# Side-chain replacements in a nanobody against a Burkholderiaceae tail assembly chaperone

A mostly helical surface that mixes exposed hydrocarbon with amides and charges sets a binder two tasks: covering the nonpolar side chains and giving hydrogen-bond partners to the polar groups it buries. A site on a tail assembly chaperone from Burkholderiaceae poses this problem for a 113-residue nanobody. All structures and binding outcomes here are computed from models of the complex, and none is measured.

Target sequence, possibly a single domain: MNSTVTIGGRTLPVPPASLKSIKRWLKAQQEYLDGSAEYLGELSEFIGATLTRERGGTPDLDRDWLDDVLDVTTIPVVLRAINTAGRIESGEGDQAQSTSTGTSSTPT

Starting nanobody: QVQLQESGGGLVQPGGSLRLSCAASGTTDSLNYMGWYRQAPGKERELVASIDLDGELKYAESVEGRFTISRDNVKNTLYLQMNSLKPEDTAMYYCRDFMLASWGQGTQVTVSS

A model of the two together, with the target as the first chain:
Amino acid sequence: MNSTVTIGGRTLPVPPASLKSIKRWLKAQQEYLDGSAEYLGELSEFIGATLTRERGGTPDLDRDWLDDVLDVTTIPVVLRAINTAGRIESGEGDQAQSTSTGTSSTPT
Amino acid sequence: QVQLQESGGGLVQPGGSLRLSCAASGTTDSLNYMGWYRQAPGKERELVASIDLDGELKYAESVEGRFTISRDNVKNTLYLQMNSLKPEDTAMYYCRDFMLASWGQGTQVTVSS
């Protein structure tokens, strides 16, 4: 069962973020002011590294296009999708009933 | 959806204590990388305390020794125990989920005689 996100007219698979990317993103938020150029660069890198992962992502995704379509409206949607891909939901989480249909809990 | 809701702020005299709570609604047992920020009028938001992936606690120098961050995984709630409060701790306090880069609504802490 796969998390996806639709941005810029495309629907992309969203894999879990790697531990390396998570640690880097957490550190950046403590090091840089929210909204600074450095913060935004690290945010773009976190999203880009995650969406281009070989397993579950789109390794040939155009990063310049991605930066063009990320904005104040799409970033929260993408971050939510990344977080959802990494969650383990107890009891509903879901196990996929089949390999192509995970339940991912229906978010409410 | 996961939402963050802070509570526990209020008016206290210098030297007093408050305990802030941040409840994360929406059931989850995923990793929660969370922290507390504060913003005084006319100033930038600043990090006050955080819990990292390895469970290490970090504090701003101005609050170290006086504030304690903790988490109750059963209640899915983040806490900030604030002791020995000073007027300069007066601010709106926000809970932040670092993975989502999201904020709660804030709870006001006012330390005044």
């Amino acid at each position: 069962m796969n998390s996806t996100v639709t941005i810029g007219g495309r629907t992309l698979p969203v894999p879990p973020a790697s531990l390396k990317s998570i640690k880097r993103w957490l550190k950046a938020q403590q090091e840089y002011l929210d909204g600074s150029a450095e913060y935004l660069g690290e945010l773009s890198e976190f999203i880009g590294a995650t969406l281009t992962r070989e397993r579950g992502g789109t390794p040939d995704l155009d990063r310049d296009w991605l930066d063009d379509v990320l904005d104040v409206t799409t970033i929260p949607v993408v971050l939510r999708a990344i977080n959802t891909a990494g969650r383990i939901e107890s009891g509903e989480g879901d196990q996929a009933q089949s390999t192509s249909t995970g339940t991912s809990s229906t978010p409410t | 959806q996961v939402q963050l809701q802070e509570s526990g702020g209020g008016l206290v005299q210098p030297g007093g204590s408050l305990r802030l709570s941040c409840a994360a609604s929406g059931t989850t047992d995923s990793l929660n990388y969370m922290g507390w920020y504060r913003q005084a009028p006319g100033k930038e938001r600043e990090l006050v305390a955080s819990i990292d992936l390895d469970g290490e606690l970090k504090y701003a120098e101005s609050v170290e020794g006086r504030f304690t961050i903790s988490r109750d995984n059963v209640k899915n709630t983040l806490y900030l125990q604030m002791n020995s409060l000073k007027p300069e701790d007066t601010a709106m306090y926000y809970c932040r989920d670092f993975m989502l880069a999201s904020w709660g609504q804030g709870t006001q802490v006012t330390v005044s005689s």

Residues are numbered sequentially along each chain, without an antibody numbering scheme. Every replacement is in the binder, and each design is built on the running best and compared with it.

## The loops around the target helices

The first design is T27I/A101Y. In CDR1, the backbone of Thr27 hydrogen-bonds to target Arg87, while Ala101 in CDR3 grazes target Trp25, Gln29, Tyr39 and Leu79. This binder is predicted to underperform the starting design by a wide margin. No reliable pose emerges. The space around Ala101 may be closely matched to a methyl group, although T27I could also be responsible.

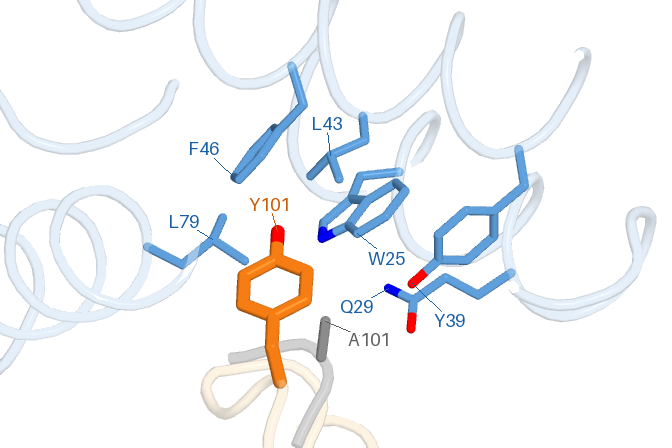
A101Y is laid onto the earlier pose near target Trp25, Gln29, Tyr39 and Leu79, with the old side chain gray, the new one orange and target residues blue. Here and below, any dashes link polar atoms that lie close in one sampled model; only those that persist from model to model count as bonds in the text.

In T28D/L53V, Thr28 starts in marginal contact with target Arg87, and Leu53 in CDR2 rests against target Leu19 and Lys23. The pair is expected to strengthen binding and becomes the running best. In a shifted pose, the backbone bond to Arg87 passes from binder Thr27 to Asp28, Val53 retains Lys23, and binder Phe98 gains contact with target Gln30. The shorter valine may let the binder settle differently, and aspartate may suit the nearby positive charge.

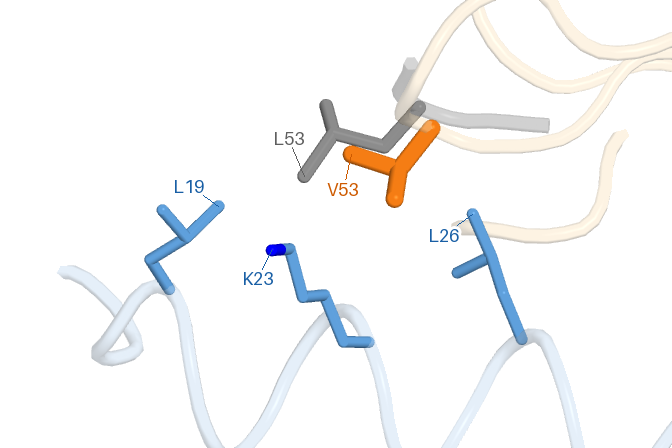
L53V is shown with target Leu19, Lys23 and Leu26.

## The polar patch and its surroundings

Y33L/R96P alters Tyr33, which lies against target Leu26, and Arg96, which hydrogen-bonds to target Gln29 and Tyr39 and forms a salt bridge with target Asp34. For this variant, predicted affinity falls steeply, and the model finds no dependable placement. Proline can supply none of those polar interactions, and leucine lacks the broad face of the ring.

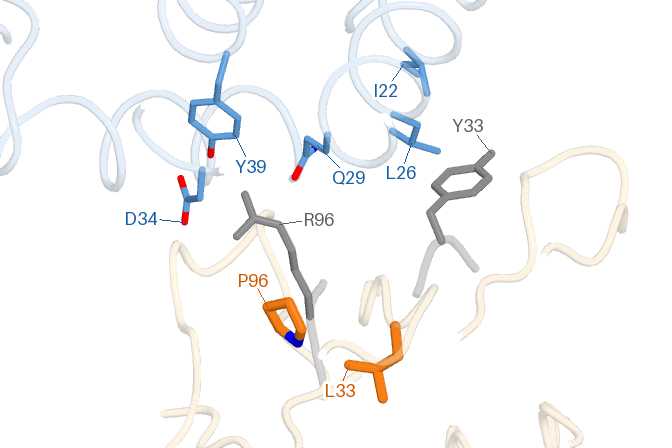
R96P and Y33L are laid onto the earlier pose beside target Ile22, Leu26, Gln29, Asp34 and Tyr39.

T27Q/D52T changes two peripheral residues, Thr27 just reaching target Arg87 and Asp52 just reaching target Gln30. The pair is a predicted loss for binding. Both new side chains remain marginal. Binder Val53 picks up target Leu26 while binder Phe98 loses Gln30, an exchange that does not clearly explain the result.

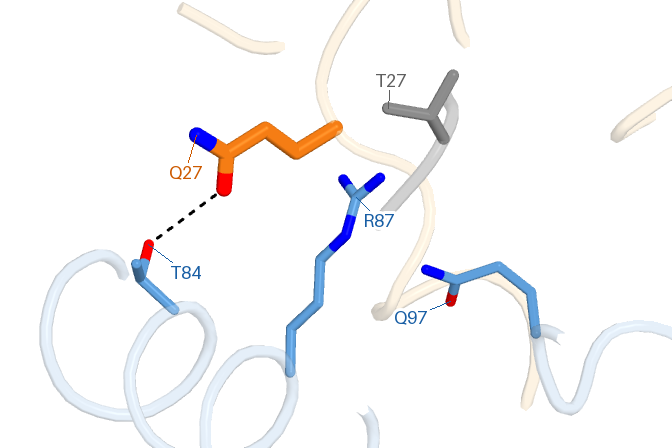
T27Q is shown with target Thr84, Arg87 and Gln97.

D29Y/F98L replaces Asp29, at the fringe of target Arg87, and Phe98, which covers target Leu26, Gln29 and Gln30 and bonds through its backbone to target Trp25 and Gln29. The modelled interface is plausibly much less stable, and its geometry is unresolved. Leucine keeps the backbone groups but may cover the helix less well than a flat ring. A contribution from Tyr29 cannot be excluded.

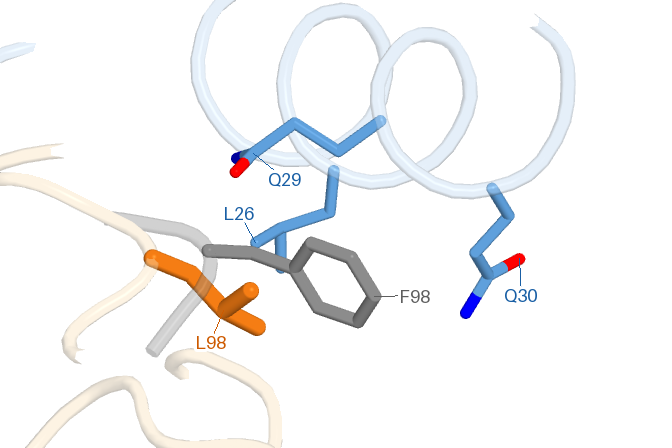
F98L is shown with target Leu26, Gln29 and Gln30.

R96K/L100D changes Arg96, the partner of target Gln29, Asp34 and Tyr39, together with Leu100, which lies along target Arg80 and Asn83. This binder is predicted to fall far short of the running best and has no well-defined pose. Lysine preserves the charge but not the planar guanidinium that can bridge several acceptors. Aspartate might seem a match for Arg80, but it removes the hydrocarbon that probably nestles against that residue's stem.

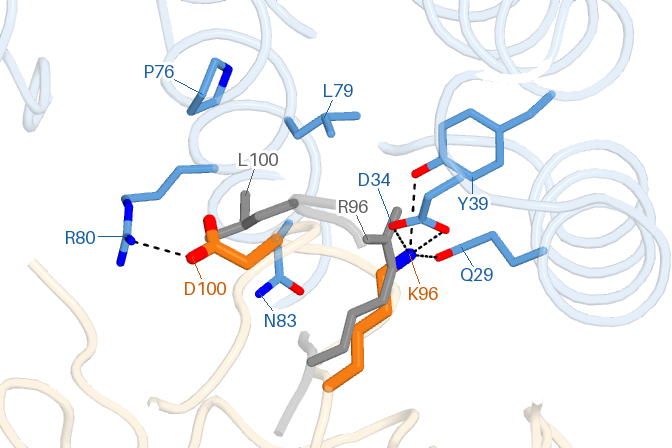
R96K and L100D are shown with target Gln29, Asp34, Tyr39, Leu79, Arg80 and Asn83.

## The Arg87 rim and the nonpolar surfaces

In T27S/D29N, both original residues only brush target Arg87. The replacements are expected to strengthen binding and are carried forward. The pose shifts, Ser27 has no lasting contact, Asn29 stays marginal, and binder Phe98 loses target Gln30. These contacts do not account for the gain, which may arise from the conformation of CDR1.

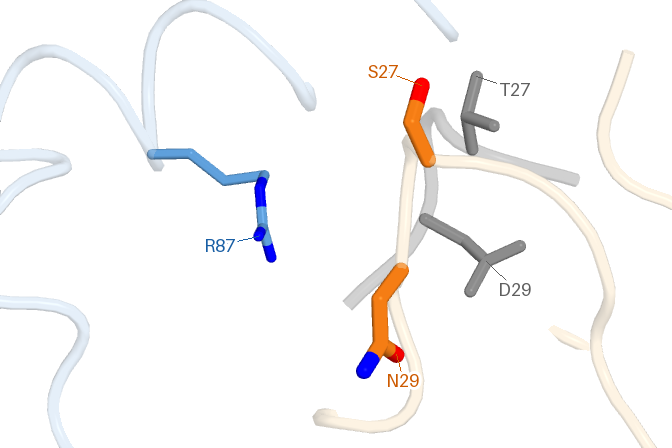
D29N and T27S are shown near target Arg87, with the old binder laid onto the new pose.

Y59R/L100F combines a change at Tyr59, which has no persistent target contact, with one at Leu100, beside target Arg80 and Asn83. Predicted affinity drops sharply, and the binder cannot be placed with confidence. Together with the aspartate variant, this suggests that position 100 needs aliphatic shape as well as hydrophobicity, though neither replacement is tested alone.

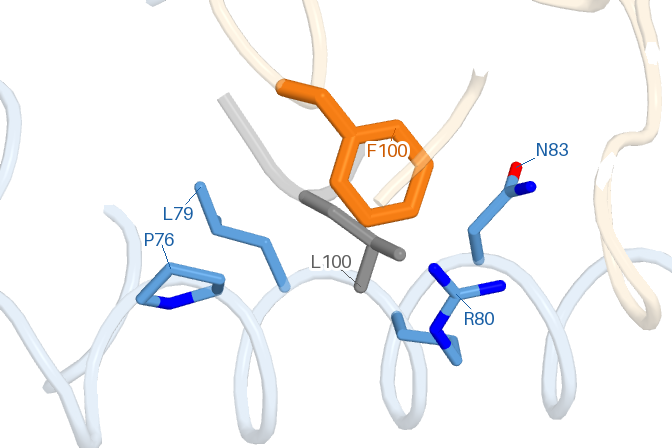
L100F is shown with target Pro76, Leu79, Arg80 and Asn83.

Y33H/V53F acts on one nonpolar stretch, where Tyr33 covers target Ile22 and Leu26 and Val53 meets target Leu19, Ile22 and Lys23. The pair is a large predicted loss for binding. His33 keeps both partners, but Phe53 has no stable contact in the shifted pose, and binder Glu44 parts from target Leu33. The phenyl ring may be too bulky to sit where valine does.

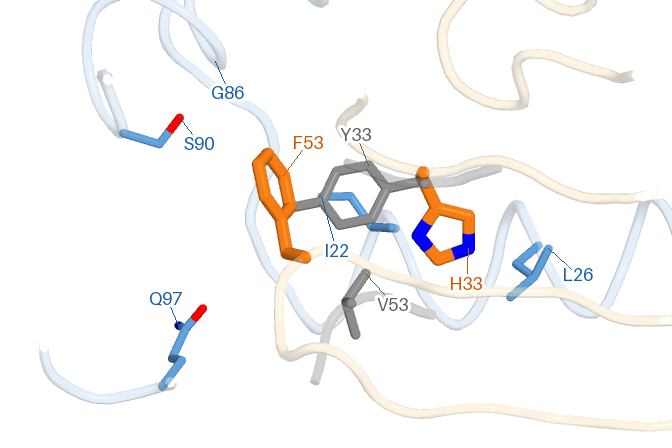
V53F and Y33H are shown with target Ile22, Leu26, Gly86, Ser90 and Gln97, with the old binder laid onto the new pose.

S27T/V53L restores two starting residues, replacing Ser27, which is clear of the target, and Val53, which contacts target Leu19, Ile22 and Lys23. The predicted interface is plausibly far less stable. Thr27 also stays clear, and Leu53 keeps Ile22 and Lys23 but loses Leu19 as the pose moves. This fits a preference for a compact residue at 53, although the contact change is modest for so large an effect.

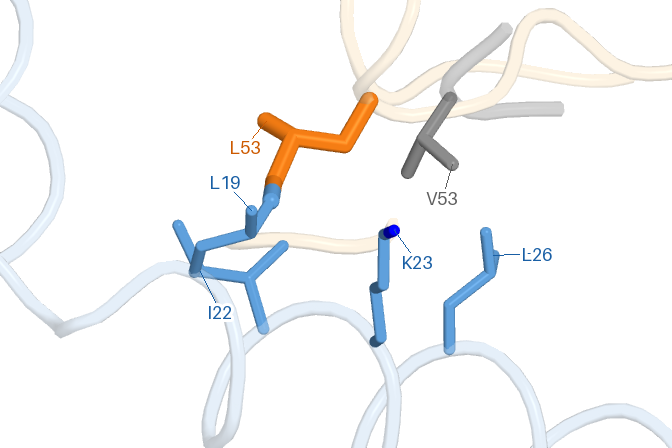
V53L is shown with target Leu19, Ile22, Lys23 and Leu26.

D28N/S30G alters two CDR1 residues, neither of which holds a steady contact in the current model. This binder is predicted to underperform the running best. The new residues likewise make no contact, the pose shifts, and binder Glu44 loses target Leu33. Removing a negative charge near target Arg87, or loosening the loop with glycine, could be the cause.

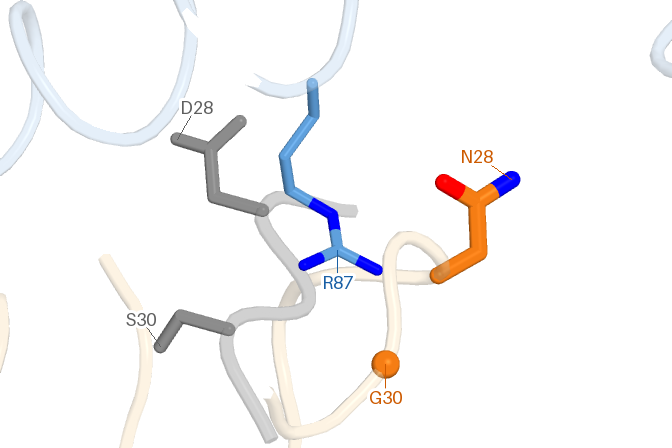
S30G and D28N are shown near target Arg87, with the old binder laid onto the new pose.

## The face around target Leu26, Gln29 and Gln30

Y33G/R96H replaces Tyr33, over target Ile22 and Leu26, and Arg96, bonded to target Gln29, Asp34 and Tyr39. The pair is expected to weaken binding severely, and no credible pose results. Glycine would uncover the nonpolar patch, while histidine, shorter than arginine and mostly neutral, is unlikely to sustain the salt bridge.

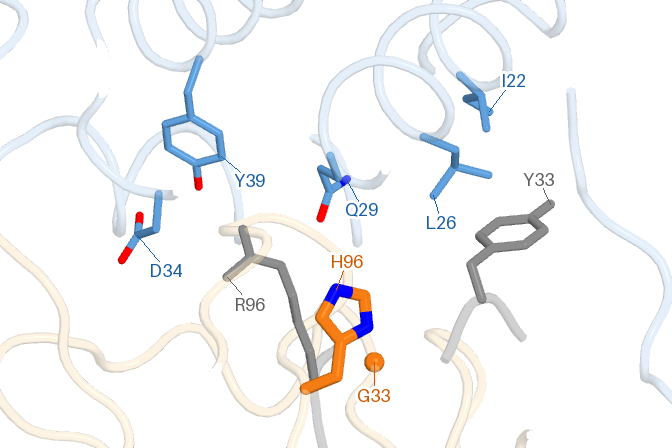
R96H and Y33G are shown with target Ile22, Leu26, Gln29, Asp34 and Tyr39.

S50Q/D52S changes Ser50 and Asp52, which lightly touch target Gln30 and Leu26, respectively. For this variant, predicted affinity falls. Gln50 does form a hydrogen bond to Gln30, but Ser52 loses touch with the target, the pose shifts, and binder Glu44 leaves target Leu33. The added bond may not repay the rearrangement.

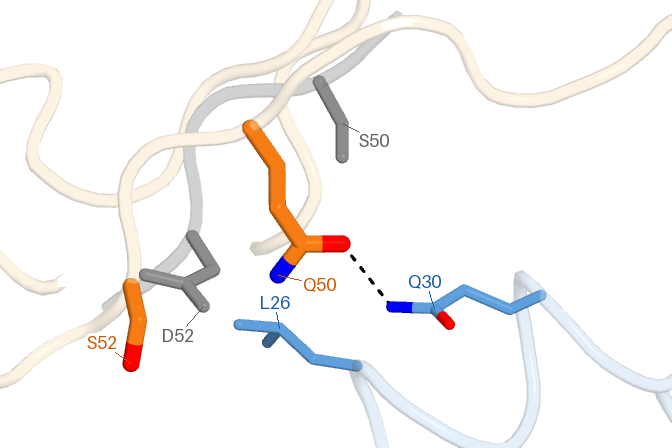
S50Q and D52S are shown with target Leu26 and Gln30.

In N32E/F98Y, Asn32 has no regular target partner, whereas Phe98 lies on target Leu26 and Gln29 with backbone bonds to target Trp25 and Gln29. The pair is a predicted gain for binding and becomes the running best. In an adjusted pose, Tyr98 keeps those interactions and also both packs against and hydrogen-bonds to target Gln30. A ring with a polar tip seems suited to this boundary between leucine and glutamines. Glu32 makes no steady contact, but an indirect contribution remains possible.

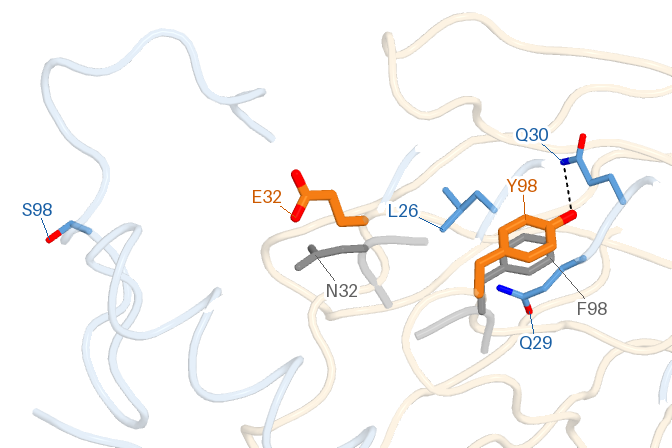
F98Y and N32E are shown with target Leu26, Gln29, Gln30 and Ser98.

## The Lys23 edge and the surface near Trp25

D28Y/V53W replaces Asp28, whose backbone now bonds to target Arg87, and Val53, which sits against target Lys23 and Leu26. The modelled interface is plausibly much less stable. Trp53 retains both partners, but the pose shifts, Tyr28 detaches, and the salt bridge from binder Asp54 to Lys23 disappears. Extra bulk at 53 may again displace the binder.

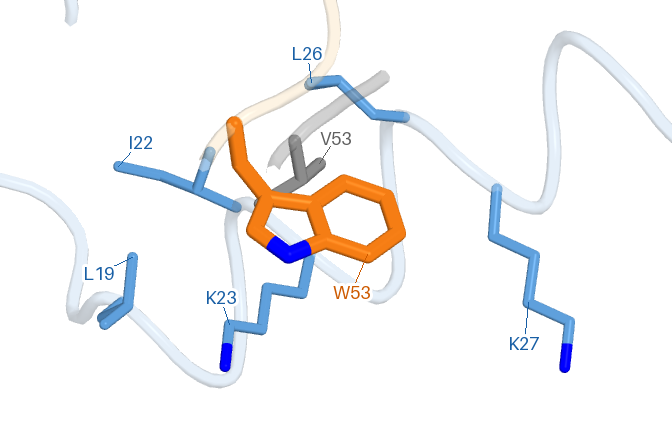
V53W is shown with target Leu19, Ile22, Lys23, Leu26 and Lys27.

S50D/A101L alters Ser50, at the edge of target Gln30, and Ala101, in slight contact with target Trp25, Gln29, Tyr39 and Leu79. This binder is predicted to perform far below the running best. Asp50 finds no partner. Leu101 packs against target Trp25, Leu43 and Leu79, and binder Met99 reaches target Phe46, but binder Tyr98 loses its backbone bond to Trp25 and its hold on Gln30. Filling this space probably pushes CDR3 out of register.

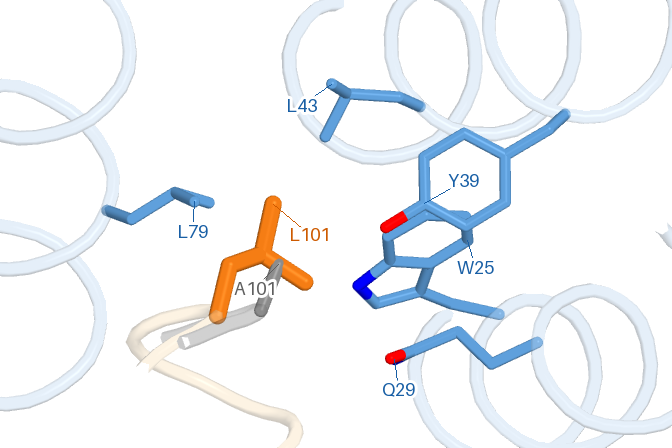
A101L is shown with target Trp25, Gln29, Tyr39, Leu43 and Leu79.

M99L/A101G changes Met99, which spans target Ile22 and Asn83, and Ala101, which skims target Trp25, Gln29, Tyr39 and Leu79. The pair is expected to weaken binding greatly, and the pose is indeterminate. Branched leucine may lack methionine's reach, and glycine removes a methyl group that may both fit the surface and restrain the loop.

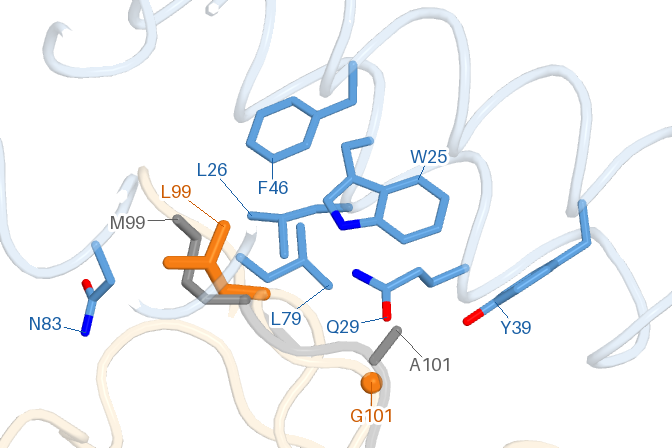
M99L and A101G are shown with target Trp25, Leu26, Gln29, Tyr39, Phe46, Leu79 and Asn83.

## What the target favors

The best design overall carries T27S/T28D/D29N/N32E/L53V/F98Y. It is predicted to bind far better than the start, with moderate confidence in its modelled interface.

Final nanobody: QVQLQESGGGLVQPGGSLRLSCAASGSDNSLEYMGWYRQAPGKERELVASIDVDGELKYAESVEGRFTISRDNVKNTLYLQMNSLKPEDTAMYYCRDYMLASWGQGTQVTVSS

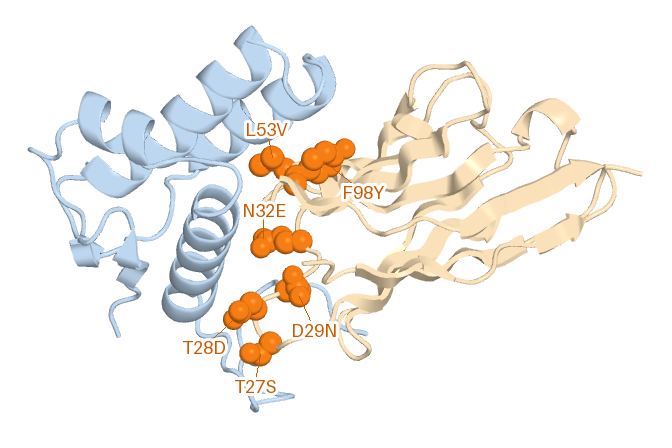
The final complex is shown with the target pale blue, the binder pale orange and side chains that differ from the start as orange spheres.

Because all replacements come in pairs, preferences at single positions are inferences. The predictions favor an interface carried by CDR3: arginine at 96 for target Gln29, Asp34 and Tyr39, and tyrosine at 98 for target Leu26, Gln29 and Gln30, with its backbone bonded to target Trp25 and Gln29. Flexible Met99 and aliphatic Leu100 cover target Ile22, Arg80 and Asn83, followed by a small alanine at 101.

Around this core, the models favor binder Tyr33 over target Ile22 and Leu26, and compact Val53 beside the salt bridge from binder Asp54 to target Lys23. CDR1 fares best with small polar residues, the Asp28 backbone meeting target Arg87. Framework Leu47 and Trp103, never varied, contact target Gln30 and Asp34, respectively.

The predictions argue against replacing binder Tyr33, Arg96, Met99 or Leu100, removing the ring at 98, enlarging 53, or changing the size of 101. They also disfavor adding a local contact at the expense of the existing CDR3 hydrogen bonds.